Target, a winged helix-turn-helix domain-containing protein from Falsirhodobacter sp. 20TX0035: MHTIRTEILSLPHEERLSYALHVIDTLVGQALDDIAWVRRHLGVSKKQAQMILALNAAFPRTLSKEQIMTAIHGPGWEQDERAVAVMASHIRARHPDLIETCWGLGYRLARKIEVGNDVIATREKAGEAWSPEEDDDLRRMFENGSDISIIADEMDRSERSISDRWRLLRKRAEREQGSGTDRNG
Starting binder, a 68-residue minibinder: SSEELFAYFLERLERAAREGRAASSVLTEDELEQFKDAALTLVASSGSKGADALSAFDVVVEEWRRAQ

Here is the predicted structure of the unmutated complex.
């Protein structure tokens, strides 16, 4: 079973911190893009978008007020949980059938939302396979000392996608050169 | 904000990683906790992926403490 944790901890010790930070940064960027998408396409506030996304991730399960507060404010929140009912009311004012109250339990979405599909223009290649030609171009640009922002513009990919791919290519090159070495730690 | 805290601490941690320095040498324990809390808040919609990544981060930071 390959989890994000297993992937990070399978790396050489000196590379784990940088890669862990990279993975966390990538997840944060994806989450922020999702928030922006929901705000734009549903016409809701940031906190309302965060509530909707938390419910979407749990779909079709119900989240309690406490779980929703944790999803919005992080663990150890001290804010008034009555804000959840206020947020639900505001969301319903714009989207009457989107959120269901499950009496005694909390809230859930009435339907799954497909987030991010039409924001993809700036991330059009984010989920697309990298061709060998793109890999070669990326390597050449890094080896020539090009700045990551220039590379991203040249290749029409985000800086994160560029960074992710470069790290992966370096990992592959190291494993190929180190074939036959002890790799069980 | 969570975004501002995350960006601020991430930059310092990334610099430390490039220089081969322990995360604890550039952030206090309270600051590391603030970074983790900000990250967890921001990735709440990522299901278990965020928690997994932050769990691995905790292990990596602890390894660096022992290596000092």
């Amino acid at each position: 079973m390959h989890t994000i944790r297993t992937e990070i901890l399978s790396l050489p010790h000196e590379e784990r911190l940088s890669y862990a930070l990279h993975v966390i940064d990538t997840l944060v960027g994806q989450a922020l893009d999702d928030i922006a998408w929901v705000r734009r396409h549903l016409g809701v506030s940031k906190k309302q978008a965060q509530m909707i996304l938390a419910l979407n991730a749990a779909f079709p399960r119900t989240l309690s007020k406490e779980q929703i507060m944790t999803a919005i404010h992080g663990p150890g929140w001290e804010q008034d949980e009555r804000a959840v009912a206020v947020m639900a009311s505001h969301i319903r004012a714009r989207h009457p059938d989107l959120i269901e109250t499950c009496w005694g339990l909390g809230y859930r979405l009435a339907r799954k939302i497909e987030v991010g599909n039409d924001v993809i223009a700036t991330r059009e290649k984010a989920g697309e396979a990298w061709s060998p030609e793109e890999d070669d171009d990326l390597r050449r640009m890094f080896e020539n000392g090009s700045d990551i922002s220039i590379i991203a513009d040249e290749m029409d990919r985000s800086e994160r996608s560029i960074s992710d791919r470069w790290r992966l290519l370096r990992k592959r090159a190291e494993r190929e050169q180190g074939s036959g070495t002890d790799r069980n730690g | 904000s969570s975004e501002e805290l995350f960006a601020y601490f991430l930059e310092r941690l990334e610099r430390a990683a490039r220089e081969g320095r322990a995360a604890s040498s550039v952030l206090t324990e309270d600051e590391l906790e603030q970074f983790k809390d900000a990250a967890l808040t921001l990735v709440a919609s990522s299901g278990s992926k965020g928690a997994d990544a932050l769990s691995a981060f905790d292990v990596v930071v602890e390894e660096w403490r022992r290596a000092q």

The site lay almost wholly on helices of the target. Its centre was a nonpolar strip, Leu17, Leu21, Ile24, Leu27, Val28, Ala31 and Leu32, with Asp25 and Asp34 as acidic points beside it. Ile4, Arg5, Ile8, Leu9, His13 and Arg16 flanked one side; Lys46, Gln50, Leu53 and Ala71 to Gly74 made up another part.

The starting binder met this surface with three helices. From helix 1, Phe6, Leu10 and Leu13 reached the target's Ile24, Asp25, Val28 and Leu21, while Glu14 sat near Asp25, a like charge. Helix 2 brought Phe35 to Leu21, and Leu42 and Val43 to Leu27 and Val28. Helix 3 set Phe57 against Leu17, Leu21 and Ile24, and Val59 against Leu9.

Both the structures and the effects below were computed, the effects as interface scores from a structure prediction model, and no experiment has confirmed any of them. Each variant was built on the running best, meaning the best design up to that point, and compared with it.

### Variant 1: F35R/F57Y

This variant put arginine at 35 in helix 2 and tyrosine at 57 in helix 3, and it scored far below the running best, which stayed unchanged. Arg35 kept the contact Phe35 had made with the target's Leu21 and added a salt bridge to Asp25. Tyr57 held on to Ile24 but lost Leu17 and Leu21. The binder also shifted, and its Leu10 came away from Leu21 and Asp25. A likely factor was the polar hydroxyl that tyrosine brought to a nonpolar spot, though the two swaps were not separated.

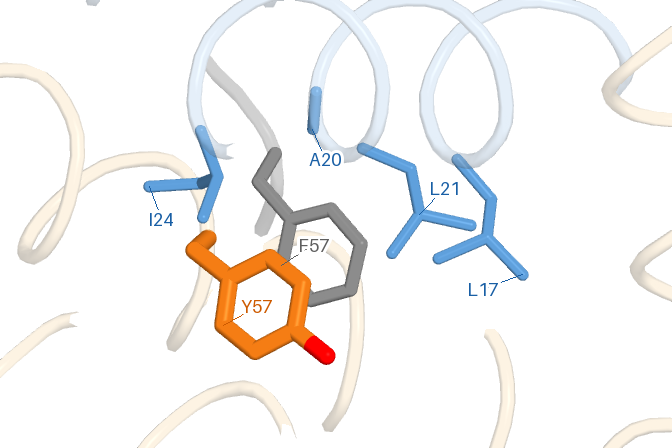
F57Y in close-up, with the old side chain in gray, the new one in orange and the target's Leu17, Ala20, Leu21 and Ile24 in blue. The close-ups each come from a single predicted structure, whose polar contacts are dashed; a bond that most other predictions lack is treated as absent in the text.

### Variant 2: L10Y/L42M/F57K

Three swaps, one in each helix, went in together, and by the model this variant was far less likely to bind. The running best was kept. Before the change, the binder's Leu10 touched the target's Leu21 and Asp25, Leu42 touched Val28, and Phe57 covered Leu17, Leu21 and Ile24. Afterwards the model could not place the complex reliably, so no new contacts can be described. Lysine's charge in Phe57's nonpolar surroundings may have contributed.

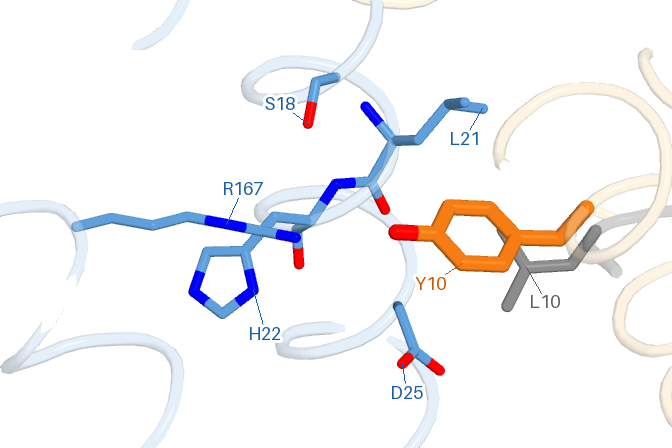
L10Y laid onto the earlier design's pose, with the target's Ser18, Leu21, His22, Asp25 and Arg167.

### Variant 3: F35S/V43E/K49R

With serine at 35, glutamate at 43 and arginine at 49, predicted affinity fell a long way, and none of the swaps was carried forward. In the running best, Phe35 lay on the target's Leu21, Val43 on Leu27 and Val28, and Lys49 on Ile4 and Leu27. The new complex had no dependable pose to compare with these. One plausible cause was Glu43, which would bring a charge to the nonpolar Leu27 and Val28.

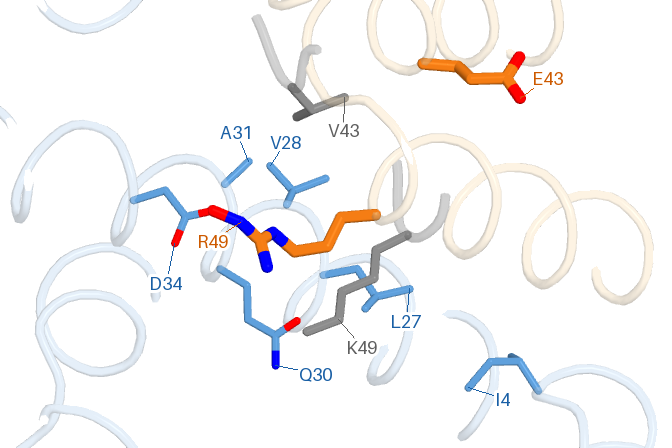
K49R and V43E in close-up, with the target's Ile4, Leu27, Val28, Gln30, Ala31 and Asp34.

### Variant 4: E11R/K49Y

Here helix 1 received arginine at 11 and helix 3 received tyrosine at 49; the pair scored clearly above the running best and replaced it. Lys49 had rested on the target's Ile4 and Leu27. Tyr49 instead covered Leu27, Gln30 and Ala31 and formed a hydrogen bond with Asp34, while residue 11 had no steady target contact before or after. The binder shifted: Val43 reached Ala31, but Ala17 lost Leu17 and Ser18. Tyrosine's ring and hydroxyl suit this mixed patch, a reasonable but unproven explanation, since E11R was never tested apart.

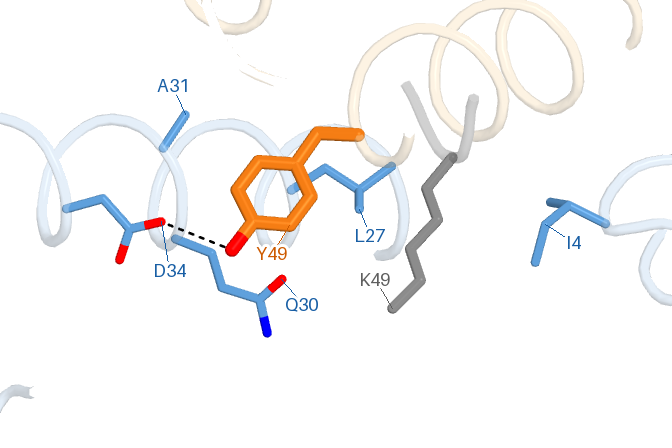
K49Y in close-up, with the target's Ile4, Leu27, Gln30, Ala31 and Asp34.

### Variant 5: V43T/E63D

Threonine at 43 and the shorter acid at 63 gave a variant that was inferior by the score, so E11R/K49Y remained the running best. Thr43 touched the target's Leu27 and Val28, where Val43 had touched Val28 and Ala31. Residue 63 moved from Leu17 to His13. The pose shifted too, costing the binder's Tyr49 its contacts with Gln30 and Ala31, while Ala17 regained Leu17 and Ser55 bonded to Arg5. With gains and losses so mixed, the contacts do not explain the drop.

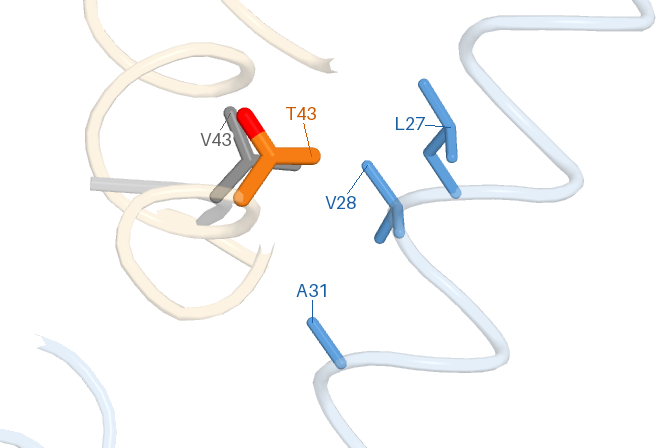
V43T in close-up, with the target's Leu27, Val28 and Ala31.

### Variant 6: F35L/A39E

Two helix 2 positions changed, to leucine at 35 and glutamate at 39, and the result was computed to be strongly unfavorable. The running best stood. Phe35 had packed against the target's Leu21; Leu35 made no steady contact at all. Glu39 lay on Ile24, which Ala39 had only grazed along with Val28. Elsewhere the binder's Phe6 lost Asp25 and Val43 lost Ala31. Leucine's smaller side chain may have been unable to fill the place of the phenylalanine ring, but Glu39 could equally have done harm.

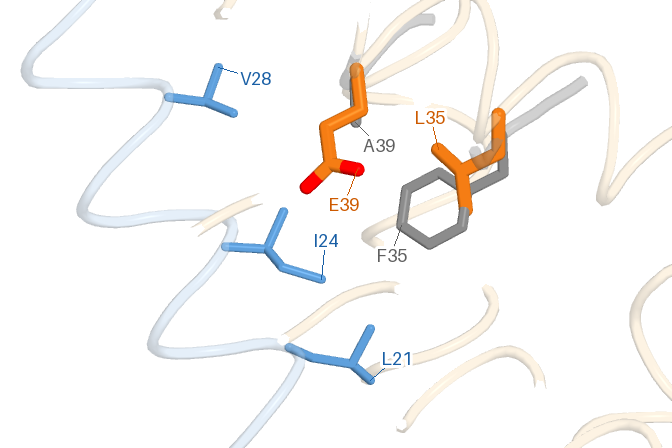
A39E and F35L in close-up, with the target's Leu21, Ile24 and Val28.

### Variant 7: S45A/A53V/A67G

These three small swaps left the score about level, and the running best was not replaced. Ala45 still touched the target's Gln50 and kept the backbone-to-backbone hydrogen bond with Ala71, adding another with Ala54. Val53 packed on Leu27, where Ala53 had made only light contact, yet the neighbouring Asp52 lost that same residue. Position 67 touched nothing in either design. Position 45 probably tolerated the change because its hydrogen bond came from the backbone, not the serine side chain.

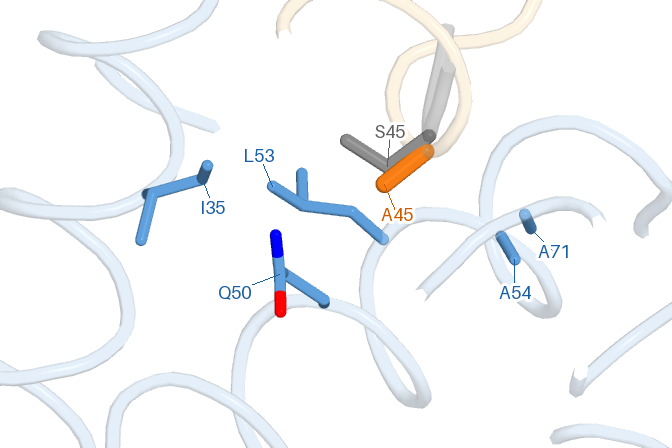
S45A in close-up, with the target's Ile35, Gln50, Leu53, Ala54 and Ala71.

### Variant 8: E14F/L42K/E63R

Phenylalanine at 14, lysine at 42 and arginine at 63 together scored far below the running best, which was retained. Glu14 had sat near the target's Asp25, an unhelpful pairing of like charges; Leu42 had packed on Val28 and Glu63 on Leu17. The model gave no trustworthy arrangement for the new complex. Lys42 would have put a charge against nonpolar Val28, a possible reason for the fall, though the other two swaps cannot be excluded.

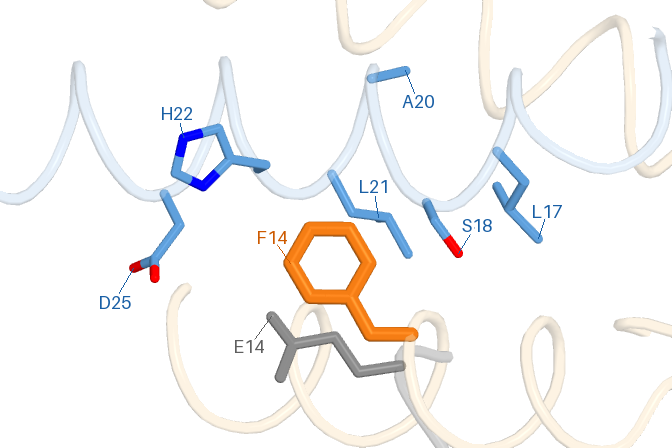
E14F laid onto the earlier design's pose, with the target's Leu17, Ser18, Ala20, Leu21, His22 and Asp25.

### Variant 9: E3Q/V59Q

Glutamine replaced Glu3 in helix 1 and Val59 in helix 3, and predicted affinity dropped sharply; neither swap was kept. Gln3 stayed on the target's Leu32, just as Glu3 had. Val59 had nestled among Arg5, Ile8, Leu9, Arg16 and Ala20, whereas Gln59 kept only Leu9 and a hydrogen bond to Arg5. The pose shifted, and the binder's Val43, Ser45 and Tyr49 each lost a contact. A polar amide probably fitted poorly where Val59 had met Ile8 and Ala20.

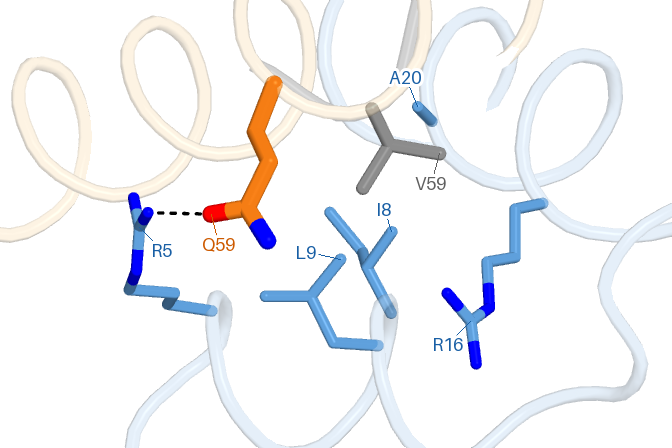
V59Q in close-up, with the target's Arg5, Ile8, Leu9, Arg16 and Ala20.

### Variant 10: E3V/F6V

Valine at both helix 1 positions made the design less likely to bind, by the model, and the running best held its place. Val3 kept the target's Leu32 and also met Glu154. Val6 kept Val28 but lost Ile24 and Asp25, both of which Phe6 had covered. The smaller side chain at 6 offers a simple explanation, although E3V came with it.

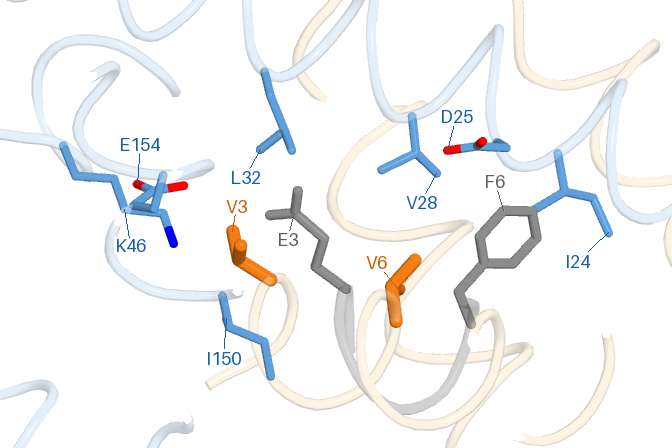
F6V and E3V in close-up, with the target's Ile24, Asp25, Val28, Leu32, Lys46, Ile150 and Glu154.

### Variant 11: E14I/L42I

With isoleucine at 14 and 42, the variant scored about even with the running best and was not carried forward. Ile14 took a negative charge away from the target's Asp25 but only brushed Leu21. Ile42 kept the Val28 contact of Leu42 and added Leu32. Leucine and isoleucine are similar in size and equally nonpolar, which may be why position 42 accepted the exchange.

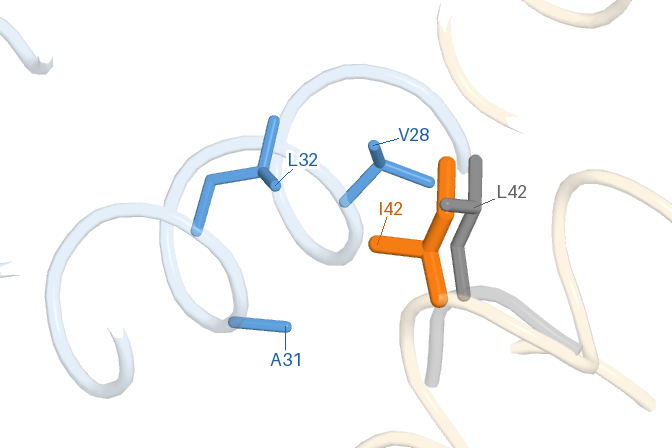
L42I in close-up, with the target's Val28, Ala31 and Leu32.

### Variant 12: A44Q/F57S/E62F

Glutamine at 44, serine at 57 and phenylalanine at 62 produced a variant far inferior by the score, and the running best was unchanged. Gln44 still packed on the target's Ala71. Ser57 scarcely reached Ile24, which Phe57 had covered, and Phe62 touched nothing steadily, giving up Glu62's salt bridge with Arg5. The loss of nonpolar bulk at 57 was a likely contributor, but the lost salt bridge may have mattered as well.

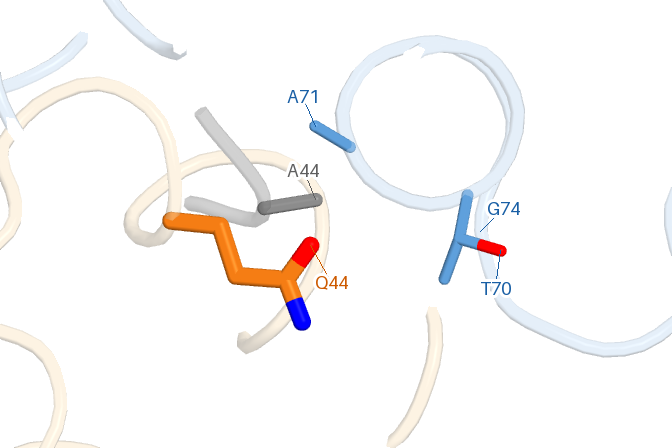
A44Q in close-up, with the target's Thr70, Ala71 and Gly74.

### Variant 13: Y49A/F57L

Alanine at 49 and leucine at 57, both in helix 3, left predicted affinity essentially where it was, so Tyr49 and Phe57 stayed. Ala49 only skimmed the target's Leu27, giving up Gln30, Ala31 and the hydrogen bond to Asp34. Leu57 kept Phe57's contact with Ile24, perhaps because it too is nonpolar. Small gains by the binder's Glu14, Ala17 and Val43 accompanied the change, but the contacts do not show why losing so much at 49 cost so little.

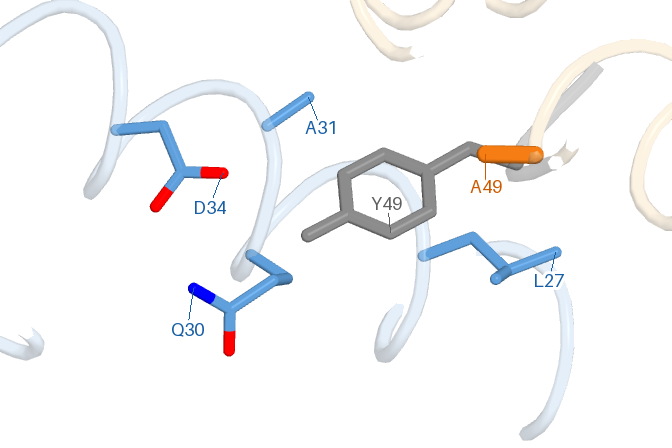
Y49A in close-up, with the target's Leu27, Gln30, Ala31 and Asp34.

### Variant 14: E14R/D52F/A53V

Arginine at 14, phenylalanine at 52 and valine at 53 scored clearly above the running best, and all three joined E11R/K49Y in a new one. Arg14 packed on the target's Asp25 and formed a salt bridge with it, where Glu14 had been a like charge. Phe52 touched Ile4 and Leu27, as Asp52 had, and Val53 settled on Leu27. The binder's Tyr49 lost its hydrogen bond to Asp34. Replacing repulsion with attraction at Asp25 probably helped, but the share of each swap is unknown.

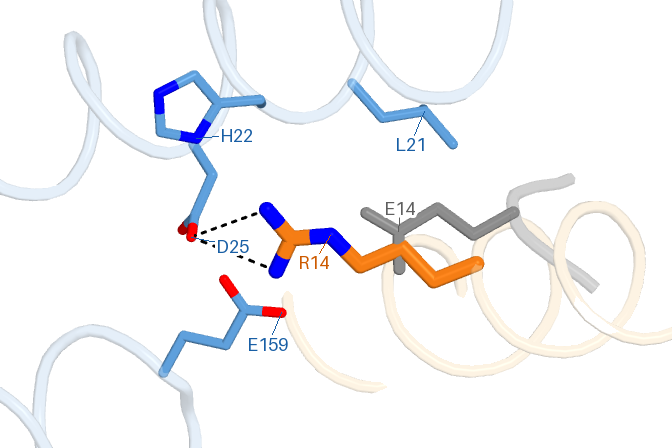
E14R in close-up, with the target's Leu21, His22, Asp25 and Glu159.

### Variant 15: A44S/V61T/E63D

Serine at 44, threonine at 61 and aspartate at 63 brought no real change in the score, and the running best stayed. Ser44 kept Ala44's packing on the target's Ala71 and added a side-chain hydrogen bond to that residue's backbone. Position 61 had no steady contact either way. Asp63 kept Leu17 but lost Arg16, perhaps because its side chain is shorter.

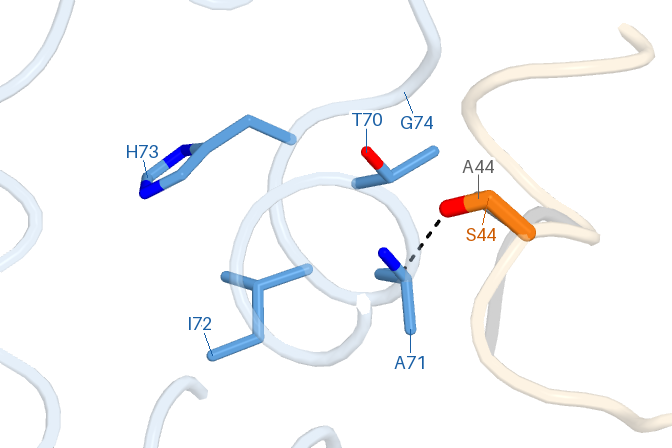
A44S in close-up, with the target's Thr70, Ala71, Ile72, His73 and Gly74.

### Variant 16: V43T/S55G/E63D

Threonine at 43, glycine at 55 and aspartate at 63 came out level with the running best, and none was adopted. Thr43 held the target's Val28 and Ala31 just as Val43 did. Gly55 lost the side-chain hydrogen bond Ser55 had made to the backbone of Arg5, and Asp63 again gave up Arg16. The binder's Asp58 gained a salt bridge with Arg5, which may have offset part of this.

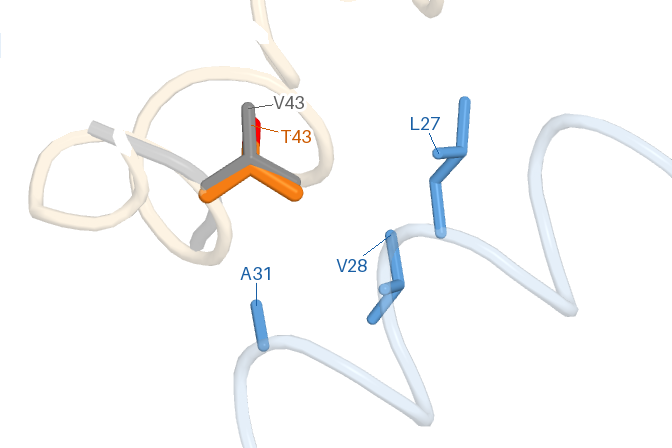
V43T in close-up, with the target's Leu27, Val28 and Ala31.

### Variant 17: V43T/A44S

This pair of neighbouring helix 2 swaps was neither superior nor inferior by the score, and the running best went on unaltered. Thr43 kept the target's Val28 and Ala31. Ser44 stayed on Ala71 and hydrogen-bonded to its backbone, and the binder's Glu3 gained a salt bridge with Lys46. Threonine is close to valine in size, which may explain the unchanged packing at 43; why the added polar contacts brought no gain is unclear.

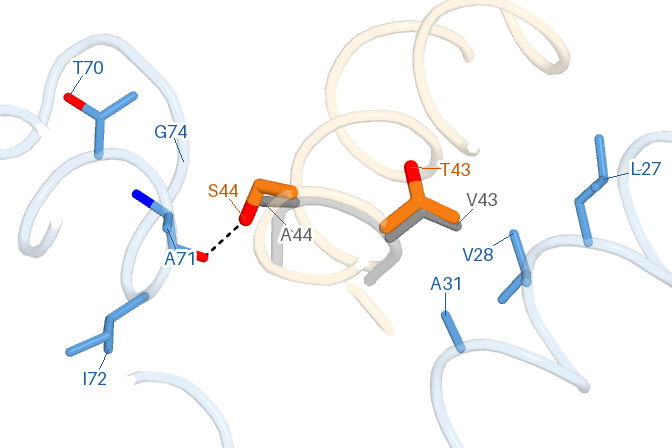
V43T and A44S in close-up, with the target's Leu27, Val28, Ala31, Thr70, Ala71, Ile72 and Gly74.

### Variant 18: S45I/F57R/V59P

Isoleucine at 45, arginine at 57 and proline at 59 were computed to be highly unfavorable together, and the running best was kept. It had Ser45 on the target's Gln50, Phe57 on Ile24, and Val59 among Arg5, Ile8, Leu9, Arg16 and Ala20. No reliable pose emerged for the new complex. Proline tends to disrupt helices, and position 59 lies within helix 3, so V59P was one probable source of trouble among three.

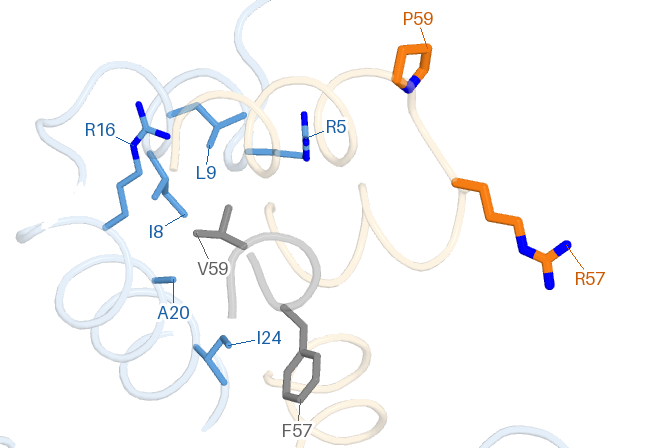
V59P and F57R laid onto the earlier design's pose, with the target's Arg5, Ile8, Leu9, Arg16, Ala20 and Ile24.

### The final design

The overall best was the design from variant 14, which carried E11R/E14R/K49Y/D52F/A53V and scored far above the starting binder by the model.

Final binder: SSEELFAYFLRRLRRAAREGRAASSVLTEDELEQFKDAALTLVASSGSYGAFVLSAFDVVVEEWRRAQ

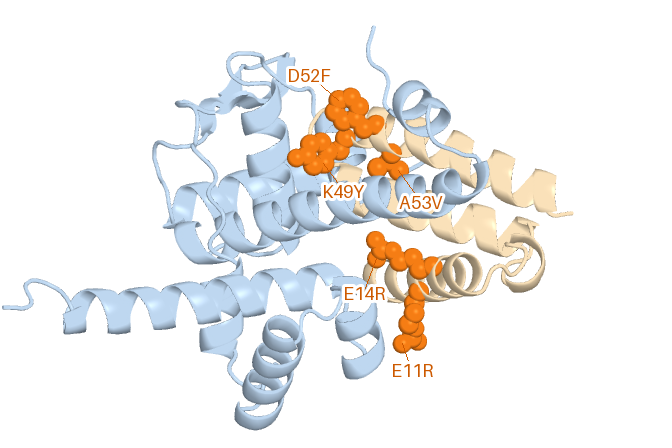
The whole final complex, with the target in pale blue, the binder in pale orange and the side chains that differ from the start as orange spheres.

### What this target wants from a binder

The predictions favor a nonpolar core across the target's Leu17 to Leu32 strip. Phenylalanine at 35 is the safest choice: arginine, serine and leucine all accompanied large predicted losses, though never alone. Position 57 wants a nonpolar side chain; leucine held level, while variants with tyrosine, lysine, serine or arginine fell far. Position 59 favors valine in its pocket around Ile8 and Leu9, over glutamine or proline. Phenylalanine at 6 covers more than valine does, and 42 accepts leucine or isoleucine.

Near Asp25, the predictions favor arginine at 14 over glutamate, although its gain came with D52F/A53V and a neutral isoleucine merely held level. Tyrosine at 49 arrived with a gain but may not be essential, given the level result with alanine there. Some positions look forgiving: 43 mostly tolerated threonine, 44 serine, and 45 alanine.

What to avoid, as far as these predictions go, is charge or strong polarity facing the nonpolar strip, and proline within helix 3. Most swaps were tested in company, so these preferences are best treated as leads for single-swap tests.